Target, the probable low molecular weight protein-tyrosine-phosphatase EpsP from bacteria: MIKTILVVCIGNICRSPMAQALLRQALPGVSVISAGIGALSGYPADPSAVEVMAQHGIDISEHRAQQLTGSLVNRADLILVMGGAQKREIQARHPSKTGSVFRLGEMEQFDIDDPYRKQMMAFEDALAMIQRGVDAWVPRIRALG

Starting minibinder, 63 residues: QPLTEEEKAMWDYLEAHPAFHNRANAEFTDWFYGTHTGPTNDDQMDAFVAFLKEKYREDLAAQ

The site consists largely of target loops, with nonpolar I10, I37 and L40 and a charged stretch from D111 to K118, alongside helical residues including R15, A85, E89 and R93. All structures and binding effects here are model predictions, so experiments could tell a different story. Each design is compared with the parent sequence, the best one so far.

What happens when the starting binder receives N25→Q, T40→W and D42→E? N25 rests on target G38 and hydrogen-bonds to Q67 and the A39 backbone. Binder T40 and D42 bond to the backbones of target D114 and A85, respectively.

Prediction: Affinity is expected to be greatly reduced, and the parent sequence stays. Q25 bonds to the target G38 backbone instead, W40 moves to target I10, and E42 forms a salt bridge with target R88. Binder T29 leaves target L40 and Y116. The lost contacts may outweigh the new ones, but no single mutation can be blamed.

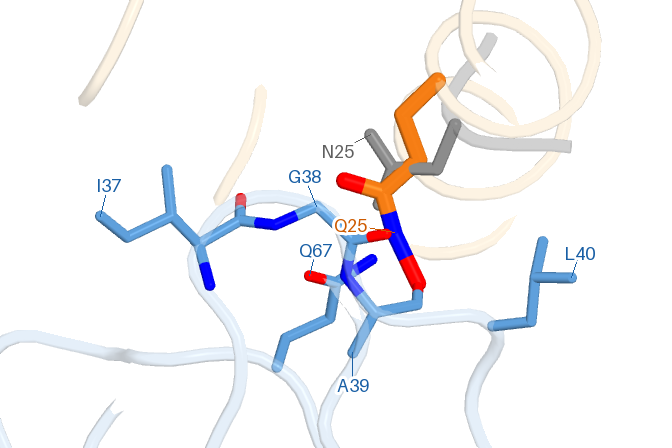
N25→Q beside target G38, A39 and Q67, with the old side chain gray, the new one orange and target residues blue. Only one of the repeated predictions is pictured each time, with dashes for its possible hydrogen bonds; the description keeps to bonds found in a majority of the models.

How does the combination E15→K, D42→M and F48→I fare? E15 grazes target T69 and G70, D42 contacts target A85, and F48 lies against target I37 and G38.

Prediction: It is predicted to impair binding severely and is dropped. The binder cannot be placed reliably, so contacts offer no explanation.

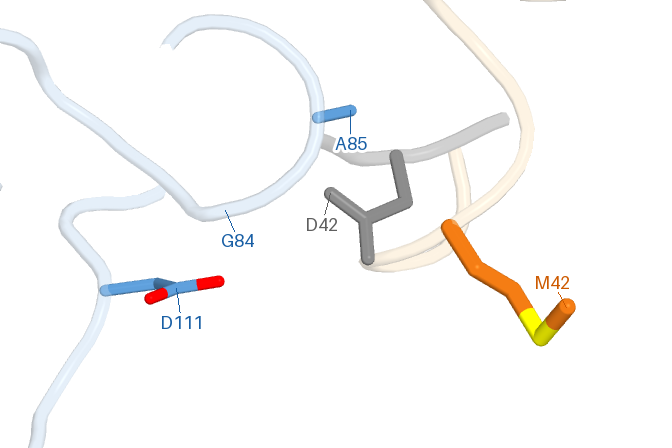
D42→M, overlaid on the parent's pose, near target G84, A85 and D111.

What does D42→E do alone? Besides bonding to the target A85 backbone, this helix 3 aspartate sits near the like charge of target D111.

Prediction: Expected affinity is about the same, so D42 stays. The longer glutamate only brushes target G84 and A85, suggesting that the backbone bond is dispensable.

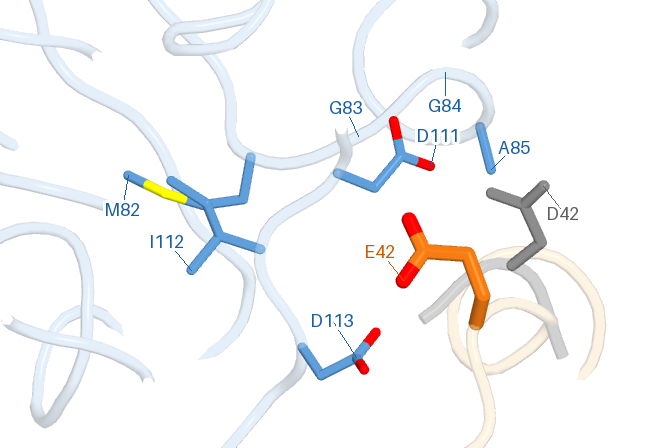
D42→E near target G84, A85 and D111.

In helix 2, binder N22 hydrogen-bonds to target S41. What follows from N22→I?

Prediction: The mutation is expected to reduce affinity and is not kept. Isoleucine touches S41 but has no polar group for its hydroxyl, which probably makes it a poorer partner.

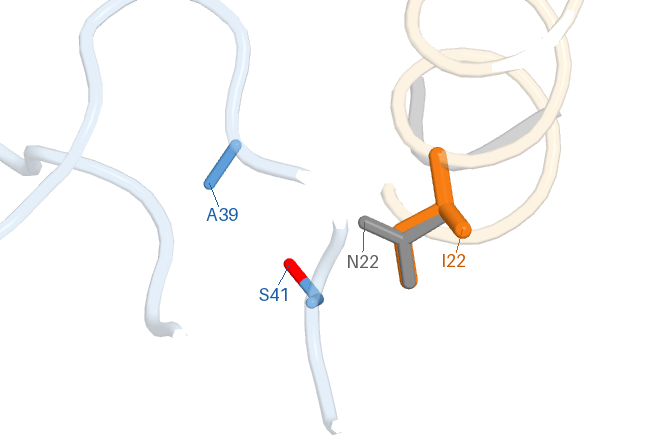
N22→I beside target A39 and S41.

Binder Q44, in helix 3, contacts target I10 and hydrogen-bonds to target D114. How does Q44→F compare?

Prediction: Binding is predicted to change little, and the parent sequence stands. The ring keeps the I10 contact without the D114 bond. Binder E15 gains contacts with target T69 and G70 while binder W11 loses its bond to target E89, so gains and losses may cancel.

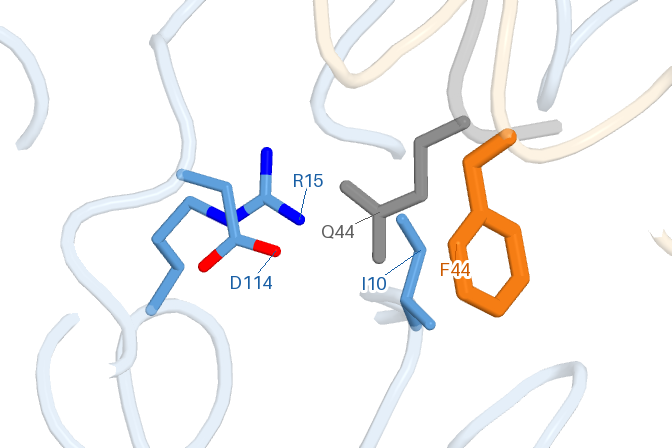
Q44→F with target I10, R15 and D114.

Near the binder's N-terminus, loop residue L3 leans on target A92 and R93. What is the effect of L3→W?

Prediction: A large reduction in affinity is expected, so leucine stays. Tryptophan touches the same residues, while binder N41 trades its bonds to target R15 and I112 for one to D111. The bulky ring may shift the binder, though the local contacts do not explain so large a loss.

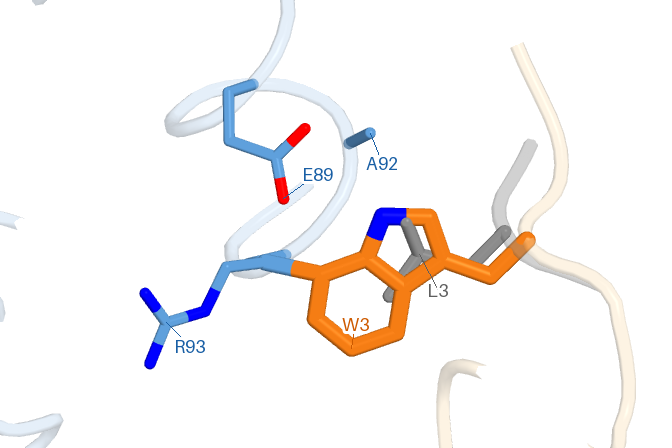
L3→W beside target E89, A92 and R93.

What comes of F48→L, where the helix 3 phenylalanine meets target I37 and G38?

Prediction: This mutation is predicted to improve binding and enters the parent sequence. Leucine keeps both contacts and also reaches target I10, suggesting that its branched shape fits this nonpolar patch better than a flat ring. Elsewhere, binder T40 gains hydrogen bonds to target D113, while binder N41 loses those to target R15 and I112.

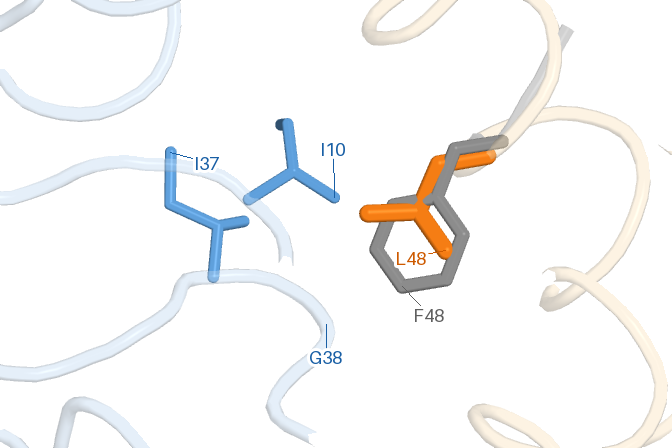
F48→L among target I10, I37 and G38.

Binder D30, in helix 2, forms a salt bridge with target R117. How does D30→T fare?

Prediction: Affinity is expected to hold roughly steady, and D30 remains. Threonine makes no lasting target contact. The bridge may be worth little, as is common when water competes for the charges.

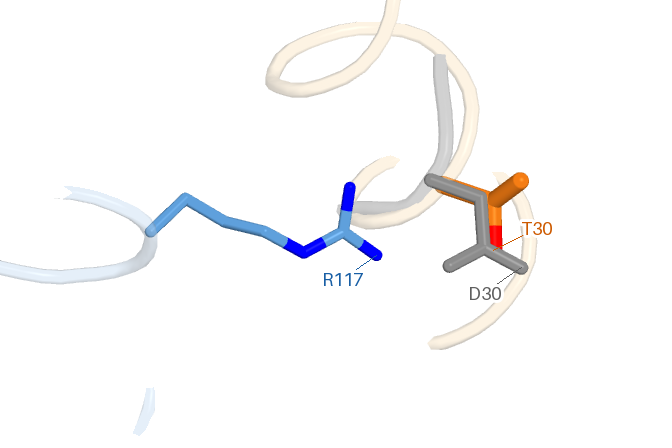
D30→T near target R117.

What do W11→K, H21→I and A26→I do together? W11 bonds to target E89 and lies against R93, H21 contacts target Q67, and A26 scarcely reaches target L40.

Prediction: They are predicted to impair binding greatly, and the design is set aside. No dependable pose emerges. Losing the tryptophan's broad surface could matter, but the mutations cannot be separated here.

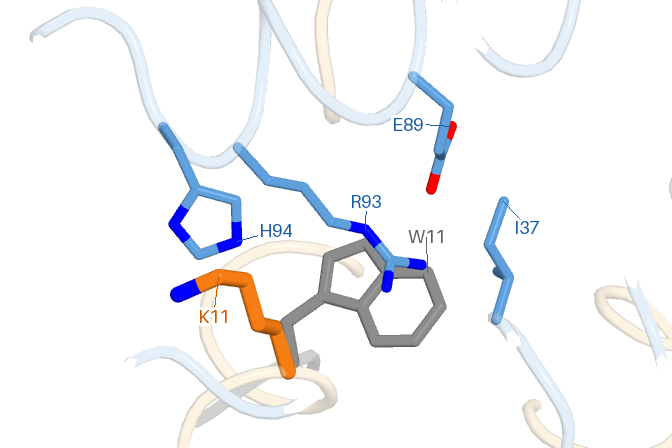
W11→K with target I37, E89, R93 and H94.

Binder N25, in helix 2, sits against target G38 and A39, bonding to the A39 backbone and to Q67. What results from N25→Y?

Prediction: Tyrosine is expected to reduce affinity, so N25 stays. The ring spreads over target I10, G11, G38, A39 and L40 but makes neither hydrogen bond, and binder T29 loses target L40. Broader packing apparently cannot replace a small, well-placed amide.

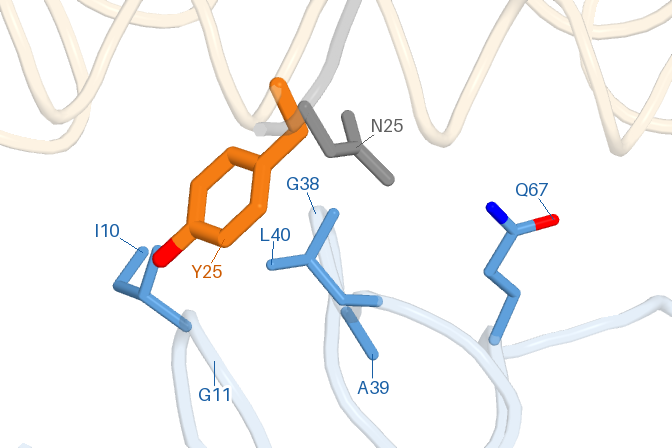
N25→Y among target I10, G38, A39, L40 and Q67.

Binder L48 nestles against target I10, I37 and G38. What does L48→H do?

Prediction: Binding is predicted to be strongly impaired, and leucine is retained. Histidine touches only G38, probably because its polar ring is a poor match for the target isoleucines.

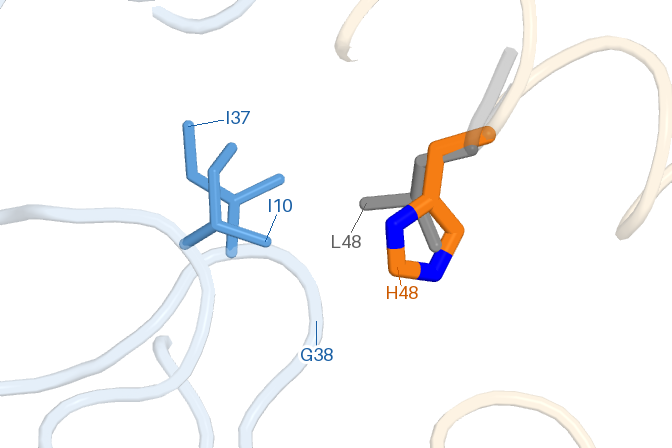
L48→H beside target I10, I37 and G38.

How does L48→D fare, replacing the same leucine on target I10, I37 and G38?

Prediction: It is expected to reduce affinity sharply and is discarded. The model finds no trustworthy placement. A plausible reason is the cost of stripping water from a charge to set it against nonpolar side chains.

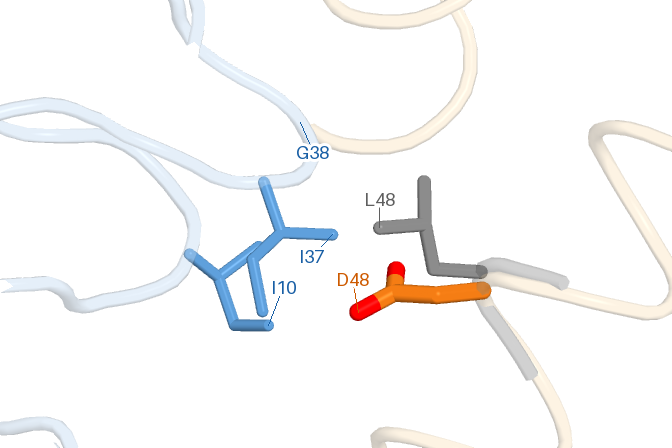
L48→D, overlaid on the parent's pose, with target I10, I37 and G38.

Binder A26, in helix 2, only skims target L40. What happens with A26→I alone?

Prediction: Isoleucine is expected to enhance affinity and joins L48 in the parent sequence. It packs against target L40 and Y43, likely filling space that alanine leaves open. The earlier loss with W11→K and H21→I therefore probably arises from one or both of those mutations, or from the combination.

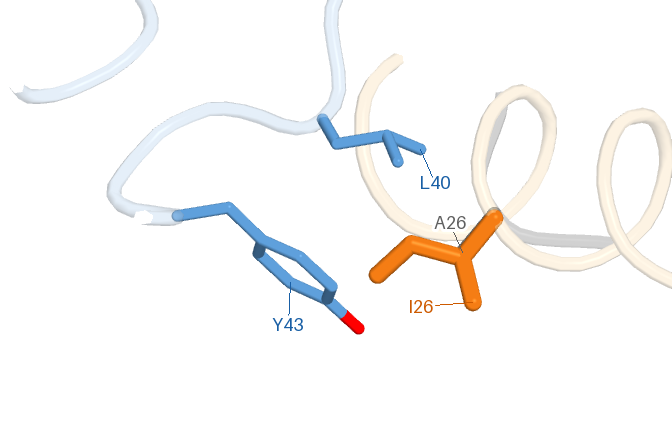
A26→I beside target L40 and Y43.

Binder loop residue T40 hydrogen-bonds to target D113 and the D114 backbone. What is the effect of T40→Y?

Prediction: Little change in binding is predicted, so T40 stays. Tyrosine keeps the bond from its own backbone to D113 and lies against target D114 and K118. That packing may offset the lost side-chain bonds.

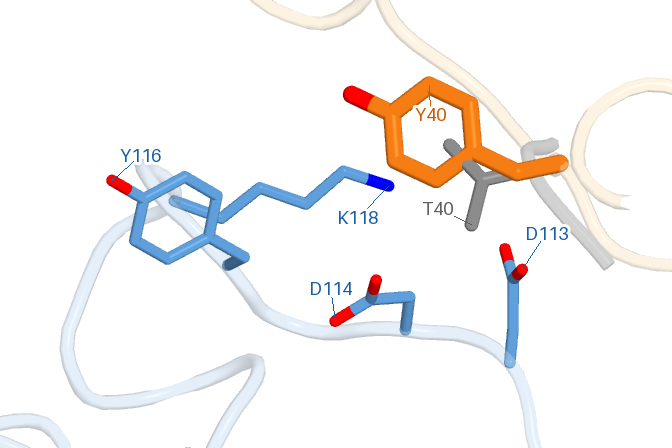
T40→Y with target D113, D114, Y116 and K118.

What follows from E15→S, I26→F and N41→R? E15 contacts target T69 and bonds to the G70 backbone, I26 covers target L40 and Y43, and N41 bonds to target D113 and the M82 backbone.

Prediction: This design is predicted to impair binding and is not carried forward. S15 lets go of the target, F26 keeps the same partners, and R41 forms a salt bridge with target D113. Binder T40 loses its bonds to target D113 and D114. The bridge seems insufficient compensation, though each mutation's share is unknown.

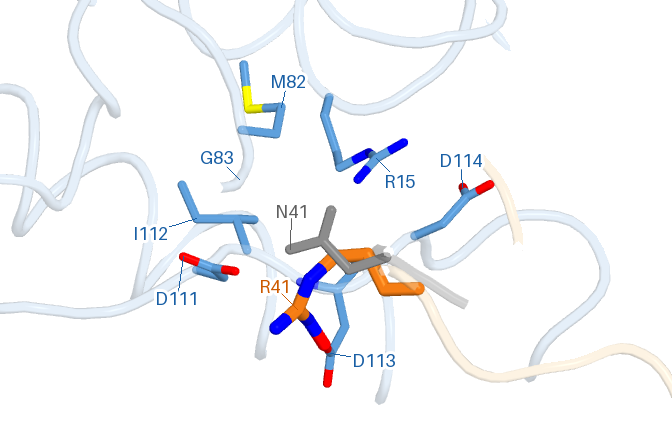
N41→R near target R15, M82, D113 and D114.

Binder Q44 now touches target I10 and hydrogen-bonds to target R15 and D114. How does Q44→T compare?

Prediction: Expected affinity is essentially unchanged, and the parent sequence stands. Threonine retains only the I10 contact, and binder T40 loses its bonds to target D113 and D114. As with phenylalanine here, the glutamine's hydrogen bonds appear optional.

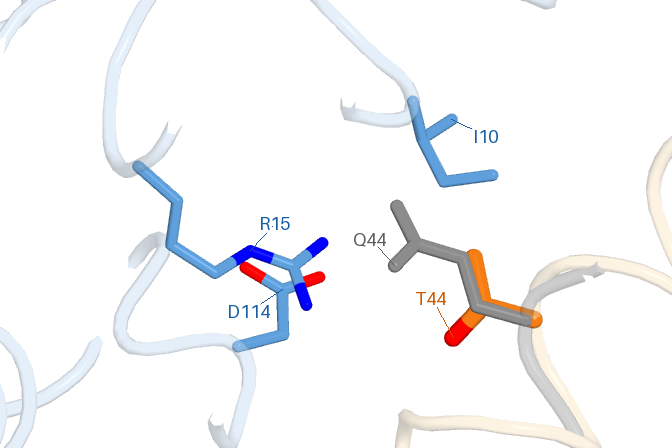
Q44→T beside target I10, R15 and D114.

What happens when G38→D, D42→E and Q44→T are combined? The binder's G38, in a loop, hardly reaches target K118. D42 contacts target A85 and now pairs with R88, still near D111, while Q44 engages target I10, R15 and D114.

Prediction: Together they are expected to enhance affinity, and all are kept. D38 forms a salt bridge with target K118, E42 holds target A85 and R88, and T44 rests on target I10. Binder N41 regains target R15, while binder T40 loses its bonds to target D113 and D114. The K118 bridge is a plausible contributor, since the other mutations change little alone. However, G38→D is never tested separately, and the lone D42→E comes from an earlier parent sequence.

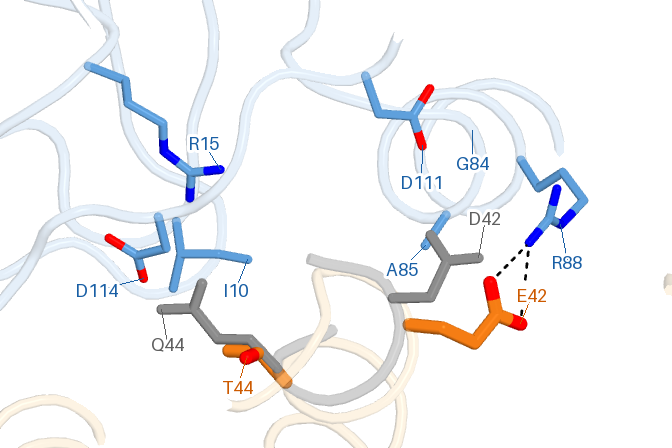
D42→E and Q44→T with target I10, R15, A85, R88 and D114.

The best design overall carries A26→I, G38→D, D42→E, Q44→T and F48→L, and is predicted to improve binding greatly over the start, with a confidently modelled interface: QPLTEEEKAMWDYLEAHPAFHNRANIEFTDWFYGTHTDPTNEDTMDALVAFLKEKYREDLAAQ

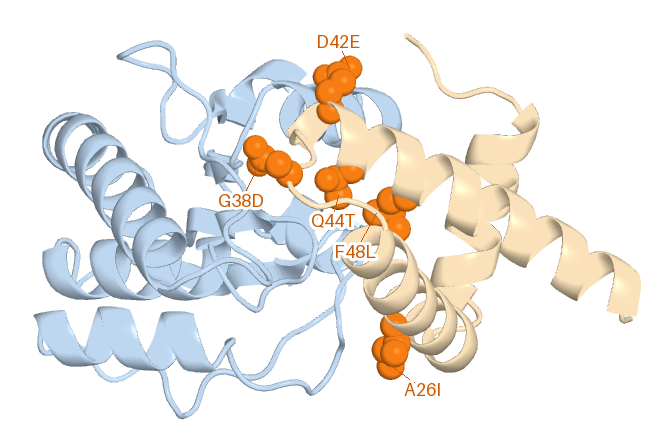
The final complex, with the target pale blue, the binder pale orange and side chains that differ from the start as orange spheres.

Against this target, the predictions favor branched nonpolar side chains on the nonpolar loop surfaces: leucine at binder position 48 for target I10, I37 and G38, and isoleucine at 26 for target L40 and Y43. They favor small amides at binder positions 22 and 25, bonding to target S41, A39 and Q67, and leucine at 3 against target A92 and R93. Acidic residues at 38 and 42, facing target K118 and R88, are favored as a set with threonine at 44. Binder W11, T29, Y33 and M45 also carry the modelled interface, though none is varied alone.

The single substitutions tried at binder positions 30, 40, 42 and 44 barely alter predicted affinity, so not every hydrogen bond or salt bridge needs preserving. The predictions disfavor a polar or charged residue at 48, a bulky tryptophan at 3, and giving up the hydrogen bonds at 22 or 25 in exchange for packing.